User: A lone histidine sits in a loop at this site on the defective in cullin neddylation protein from Pentapetalae. How does my nanobody meet the site?

Target: MMRRSAYASKKTGQPNSTNPISCSPSDIFRTASSKASSKEMERIDNLFYSFANRSSGMIDPEGIETLCSDMEVDHTDVRILMLAWKMKAEKQGYFTLEEWRRGLKALRVDTVSKLRKALPELEKEVEISELLAT

Starting nanobody: QVQLQESGGGLVQPGGSLRLSCAASGFTSDNALMSWVRQAPGEGREWVSSIYSGDGTTYYADSVKGRFTIARDNVKNTLYLLMDSLKSDDTAVYYCARLEIMSVRIIGEYWGQGTQVTVSS

Predicted starting complex, target first:
Amino acid sequence: MMRRSAYASKKTGQPNSTNPISCSPSDIFRTASSKASSKEMERIDNLFYSFANRSSGMIDPEGIETLCSDMEVDHTDVRILMLAWKMKAEKQGYFTLEEWRRGLKALRVDTVSKLRKALPELEKEVEISELLAT
Amino acid sequence: QVQLQESGGGLVQPGGSLRLSCAASGFTSDNALMSWVRQAPGEGREWVSSIYSGDGTTYYADSVKGRFTIARDNVKNTLYLLMDSLKSDDTAVYYCARLEIMSVRIIGEYWGQGTQVTVSS
């Protein structure tokens, strides 16, 4: 038979540190955080599809202009370029679903209103220095 | 083609002041992010300050906040960096950079040749 294993050690490495008869606050936080993340991702995806071109499956320059109009920001504003950089968009003026997910998750944003409020955060030193020498 | 020429560098004692200038010509768009970036010997480039042409918003690295002021003269098309309370750590070659923007696109990135600032006692 196997000497592997191994590890079947179900008790080791698992994230839950509580005994069966007690729930720790950290277990509650992890569960709530995971559920909130799942709902946040659903809203992020829904928001993507409200701006994406159905033919390409990408947010294109027209979709970005619509997003900017909804945020009440001029689409030529340098903060929109900073947003595209934060999201690590491969093609300037376009976002894929994966780029959108990654960027908005990192900003912890799932609505247009939250995205507008996050624009000042994009003005932090690190983001500006990454724009130079691109 | 955009050309950027820095001037105003020199030798100054700690606590001193200096004003750098960057004359710009040949630009094709007024929509630009204009920046100062410095490089000390043996170090990578360090962003210092920027100003956005659209609304005049200014940005500063934490290391220079309260000591440096970025400004632009729209008539002369000249970018300035006013440096006060200079420290030995500010010793570097200072470069002017212009990032030209159209919508969400960078349409040009241009750099000057640099001007030396030395803070020494």

Reply: Every structure here, and every verdict on binding, is computed rather than measured. Numbering is sequential along each chain. CDR1 and CDR2 meet target residues T76 to R79, CDR3 reaches target L81, Q92 and A133, and framework W47 rests against target I128.

User: What about Y to A at position 52 with Y to K at position 59?

Reply: Computed binding goes down sharply. These CDR2 tyrosines cover target D77, V78, E123 and I128 in the parent. The variant has no reliable pose, perhaps because both rings are gone.

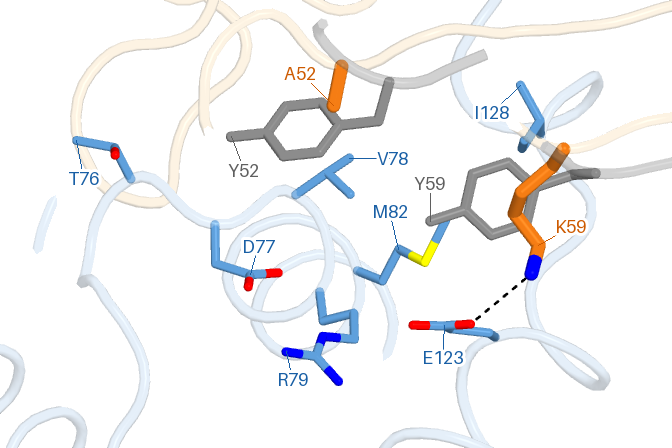
Positions 52 (Y to A) and 59 (Y to K) near target V78 and I128, with old side chains gray, new ones orange and target residues blue. These views use one predicted model apiece and draw its polar contacts as dashes; only those that persist from model to model count as bonds in the text.

User: And S to E at position 103 with R to D at position 105?

Reply: A large predicted loss, with no dependable pose. In the parent's CDR3, S103 grazes target H75 and T76, while R105 lies against target Q92. Two added acids may suit this region poorly.

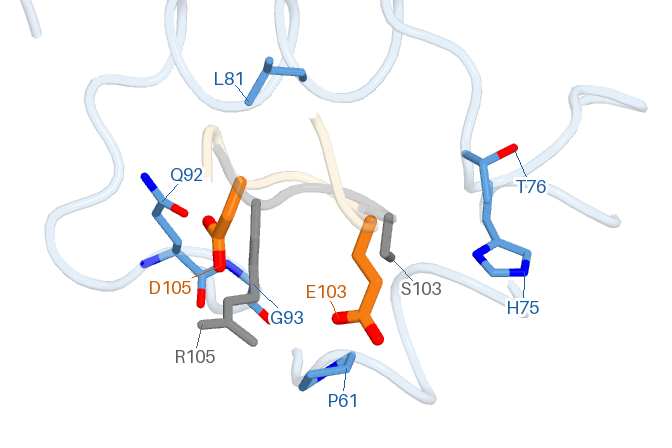
Positions 103 (S to E) and 105 (R to D) on the parent's pose, near target H75 and Q92.

User: D to I at position 55 with L to G at position 99?

Reply: This variant is less likely to bind, by the model, and its placement is uncertain. It removes CDR2's salt bridge to target R79 and a CDR3 leucine that brushes target L81 and L131. Either could matter.

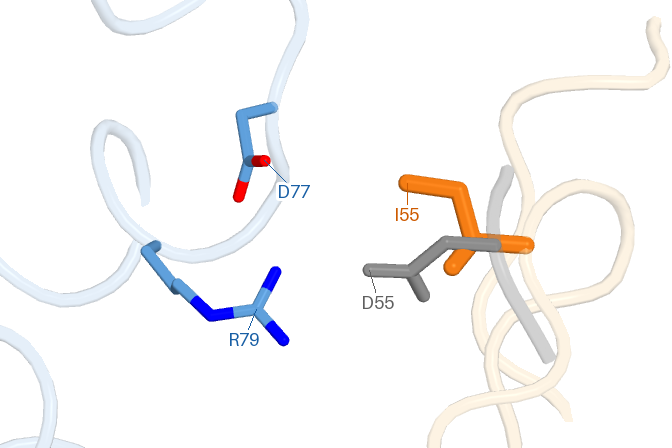
D to I at position 55 on the parent's pose, near target D77 and R79.

User: Y to Q at position 52 with V to G at position 104?

Reply: Computed binding goes up sharply, and this becomes the parent. Q52 hydrogen-bonds to the target backbone at V78, where tyrosine used T76. G104 gives up valine's packing against target I64 and I80, while neighbouring M102 and S103 gain contact with target H75 and P61. Glycine may let CDR3 settle closer, though neither mutation is tested alone.

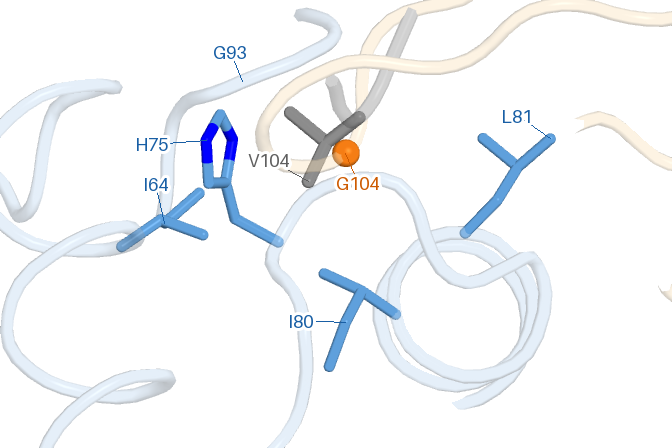
V to G at position 104, near target I64, H75 and I80.

User: R to T at position 105 with I to V at position 106?

Reply: The pair is predicted to weaken binding greatly. T105 keeps target Q92 and bonds to the G93 backbone, but loses arginine's reach to P61. V106 still meets target L81. These modest changes hardly explain so large a drop.

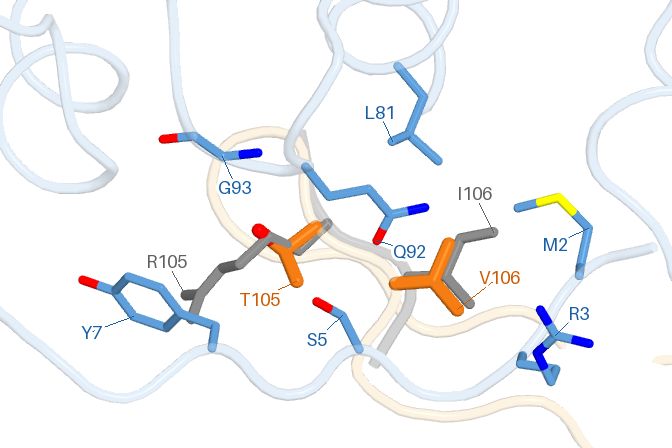
Positions 105 (R to T) and 106 (I to V), near target L81, Q92 and G93.

User: G to P at position 54?

Reply: A large predicted loss. Neither residue steadily touches the target, but the pose shifts, separating binder D55 from target R79 and binder Y59 from target M82. Proline's restricted backbone may distort CDR2.

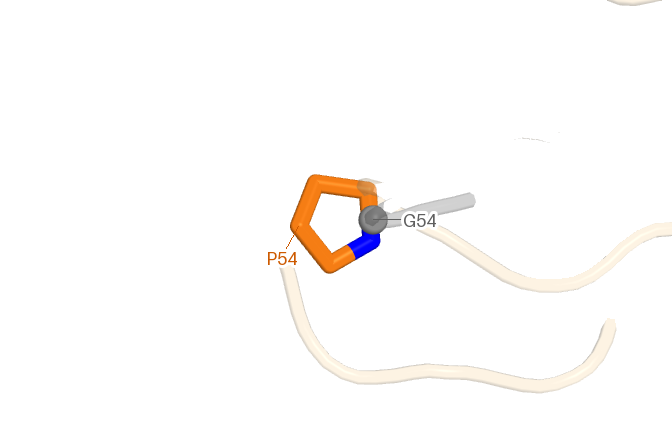
G to P at position 54, with the parent laid onto the new pose.

User: S to R at position 103?

Reply: This is predicted to strengthen binding and is carried forward. R103 keeps the backbone pairing with target H75 and adds a salt bridge to target E65. Its length and positive charge probably let it engage an acid that serine cannot.

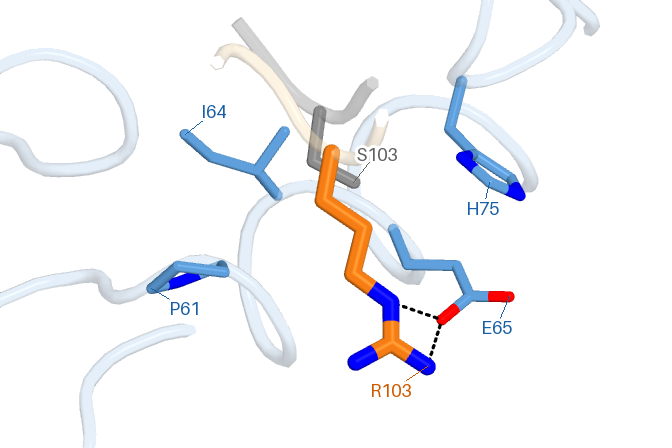
S to R at position 103, near target P61, E65 and H75.

User: L to Q at position 33 with I to L at position 106?

Reply: Computed binding falls steeply, leaving no trustworthy pose. In the parent, CDR1's L33 covers target V78 and I106 covers target L81. Added polarity or altered branching could spoil these hydrophobic fits.

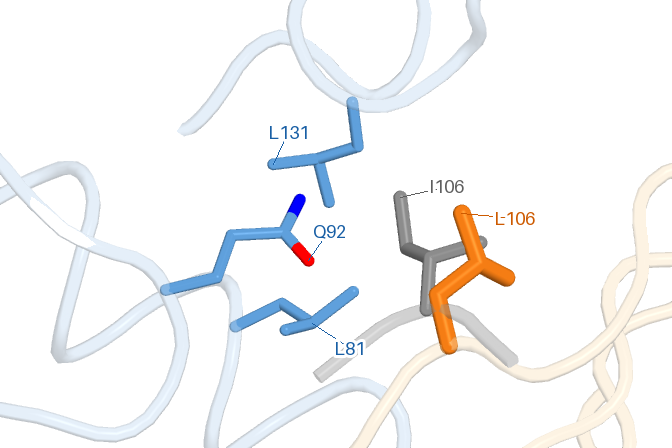
I to L at position 106 on the parent's pose, near target L81 and Q92.

User: I to V at position 101 with I to W at position 106?

Reply: A predicted loss. The shorter V101 keeps target L81 but loses T76 and V78. W106 additionally reaches target L131 and L132, so its bulk either fails to compensate or carries its own cost.

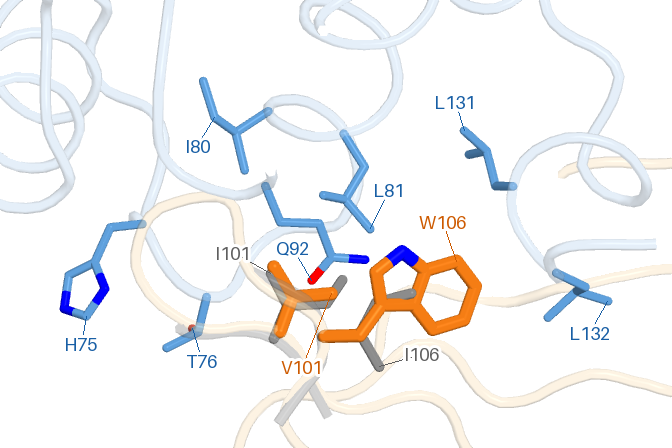
Positions 101 (I to V) and 106 (I to W), near target T76, L81 and L132.

User: R to L at position 103 with I to Q at position 106?

Reply: Computed binding goes down. L103 retains the backbone bonds to target H75 but cannot form the salt bridge to E65. Q106 bonds to the target's L131 backbone, yet puts a polar group by L81, which may also hurt.

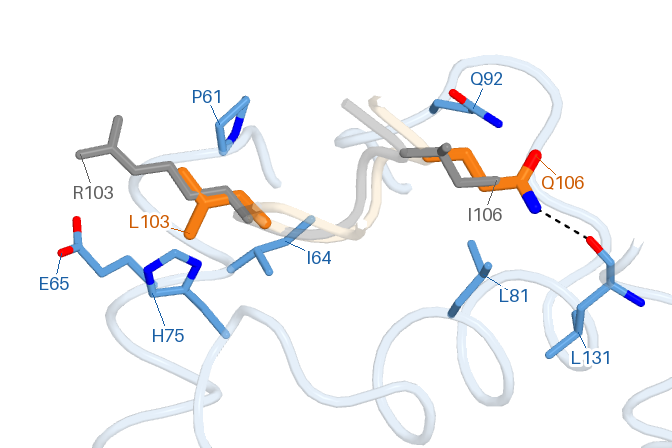
Positions 103 (R to L) and 106 (I to Q), near target E65 and L81.

User: I to E at position 101 with M to T at position 102?

Reply: The variant is far less likely to bind, by the model, and cannot be placed reliably. Parent I101 sits among target T76, V78 and L81, where burying a charge is probably costly. Threonine may also miss M102's contact with target H75.

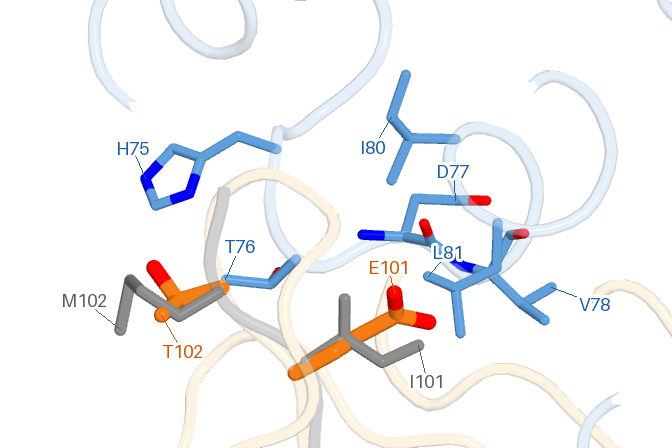
Positions 101 (I to E) and 102 (M to T) on the parent's pose, near target H75, V78 and L81.

User: E to S at position 109?

Reply: A large predicted loss, without a settled pose. E109, late in CDR3, lies against target L132 and A133 and hydrogen-bonds to the latter's backbone. Serine may be too short to do so.

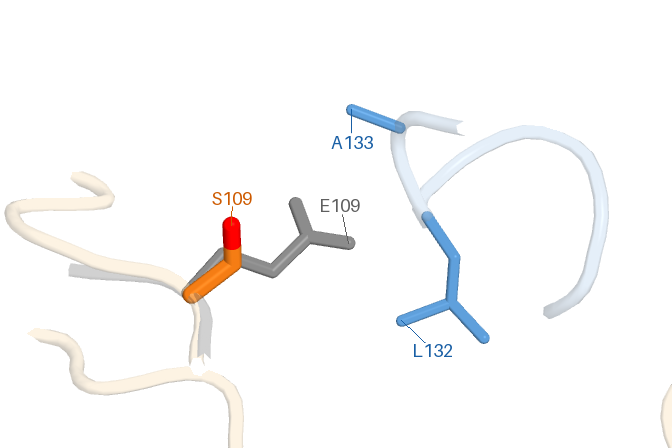
E to S at position 109 on the parent's pose, near target L132 and A133.

User: E to N at position 109?

Reply: Computed binding again drops sharply, and the pose is uncertain. Asparagine can hydrogen-bond but is shorter and neutral, suggesting that polarity alone cannot replace glutamate beside target A133.

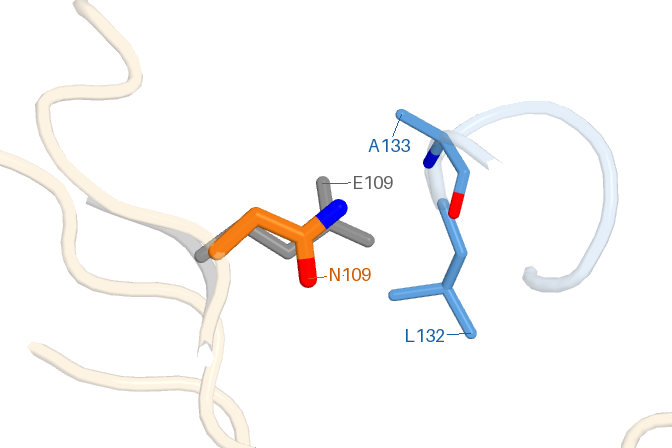
E to N at position 109 on the parent's pose, near target L132 and A133.

User: T to D at position 57 with I to L at position 101?

Reply: This is predicted to weaken binding greatly, and no clear pose emerges. CDR2's T57 only skims target R79 and E123. Aspartate might repel that glutamate, or leucine might fit poorly against target V78 and L81.

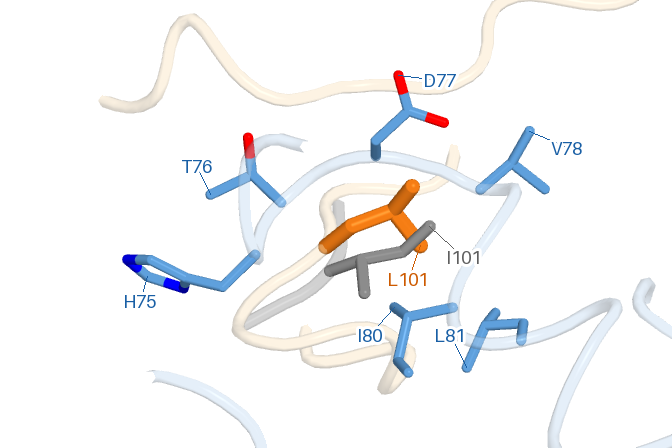
I to L at position 101 on the parent's pose, near target V78 and L81.

User: E to K at position 109?

Reply: It is much less likely to bind, by the model. Lysine bonds to the target backbone at E130 and A133, but in a different pose. Together with serine and asparagine, this suggests that glutamate's combination of reach and negative charge matters.

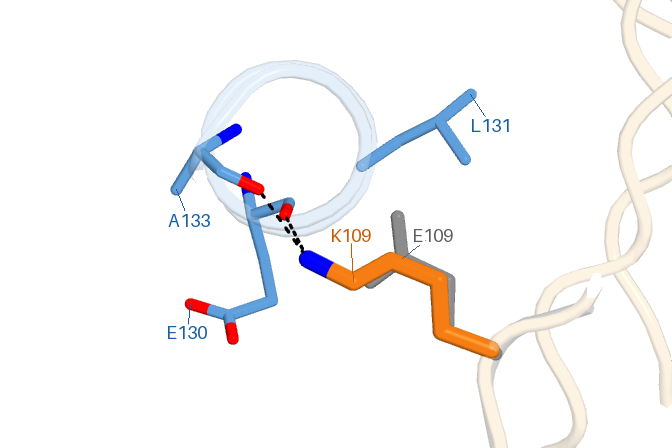
E to K at position 109, with the parent laid onto the new pose, near target E130, L131 and A133.

User: Q to Y at position 52 with G to V at position 104?

Reply: Restoring these starting residues brings a large predicted loss. Y52 regains its bond to target T76, but V104 lacks glycine's backbone bond to target G93, and R103 leaves target P61. This supports a close CDR3 fit, without separating the two mutations.

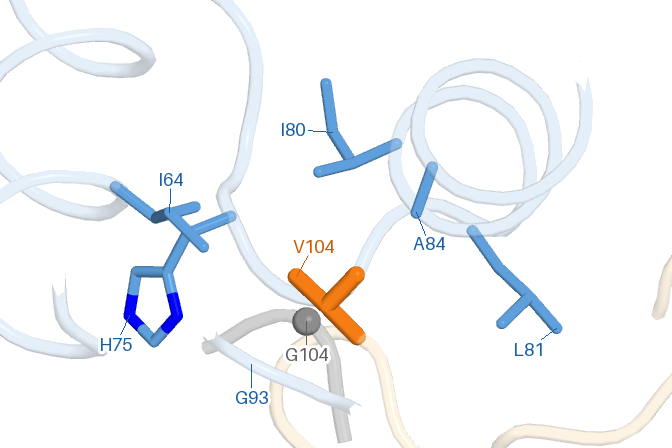
G to V at position 104, near target I64, I80 and G93.

User: Q to I at position 52 with I to Y at position 106?

Reply: Computed binding goes far down, with no credible pose. Isoleucine cannot make glutamine's side-chain hydrogen bond to target V78, and tyrosine may crowd target L81 and Q92.

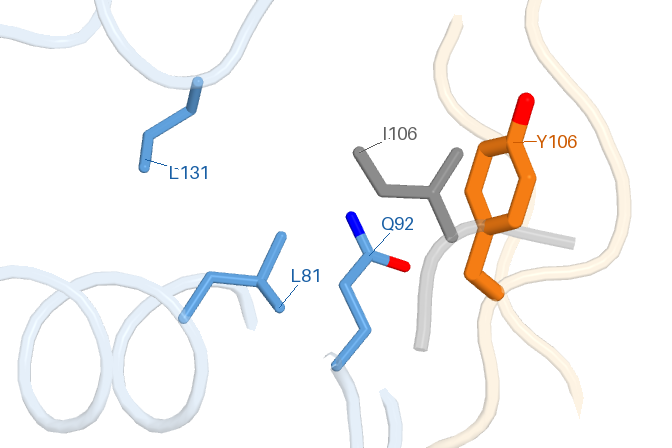
I to Y at position 106 on the parent's pose, near target L81 and Q92.

User: Which design comes out best?

Reply: The one with Y to Q at position 52, S to R at position 103 and V to G at position 104. By the model, it is far more likely to bind than the starting nanobody, and its interface is predicted with confidence.

Final nanobody: QVQLQESGGGLVQPGGSLRLSCAASGFTSDNALMSWVRQAPGEGREWVSSIQSGDGTTYYADSVKGRFTIARDNVKNTLYLLMDSLKSDDTAVYYCARLEIMRGRIIGEYWGQGTQVTVSS

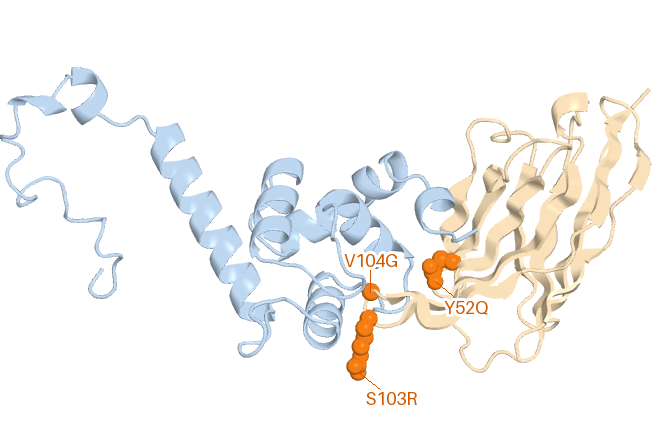
The final complex, with the target pale blue, the binder pale orange and the mutated side chains as orange spheres.

User: What does this target want from a binder?

Reply: The predictions favor a CDR3 whose backbone bonds to target H75, Q92 and G93, with glycine at 104 and arginine at 103 reaching target E65. They favor hydrophobic L33, I101, I106 and Y59 over target V78, L81 and I128. Around these, binder Q52 and E109 bond to the target backbone at V78 and A133, and binder D55 pairs with target R79.

They argue against proline at 54 and against serine, asparagine or lysine at 109. Acids at 101, 103 or 105 and replacements for either CDR3 isoleucine at 101 or 106 also fare poorly, though that evidence comes only from paired mutations.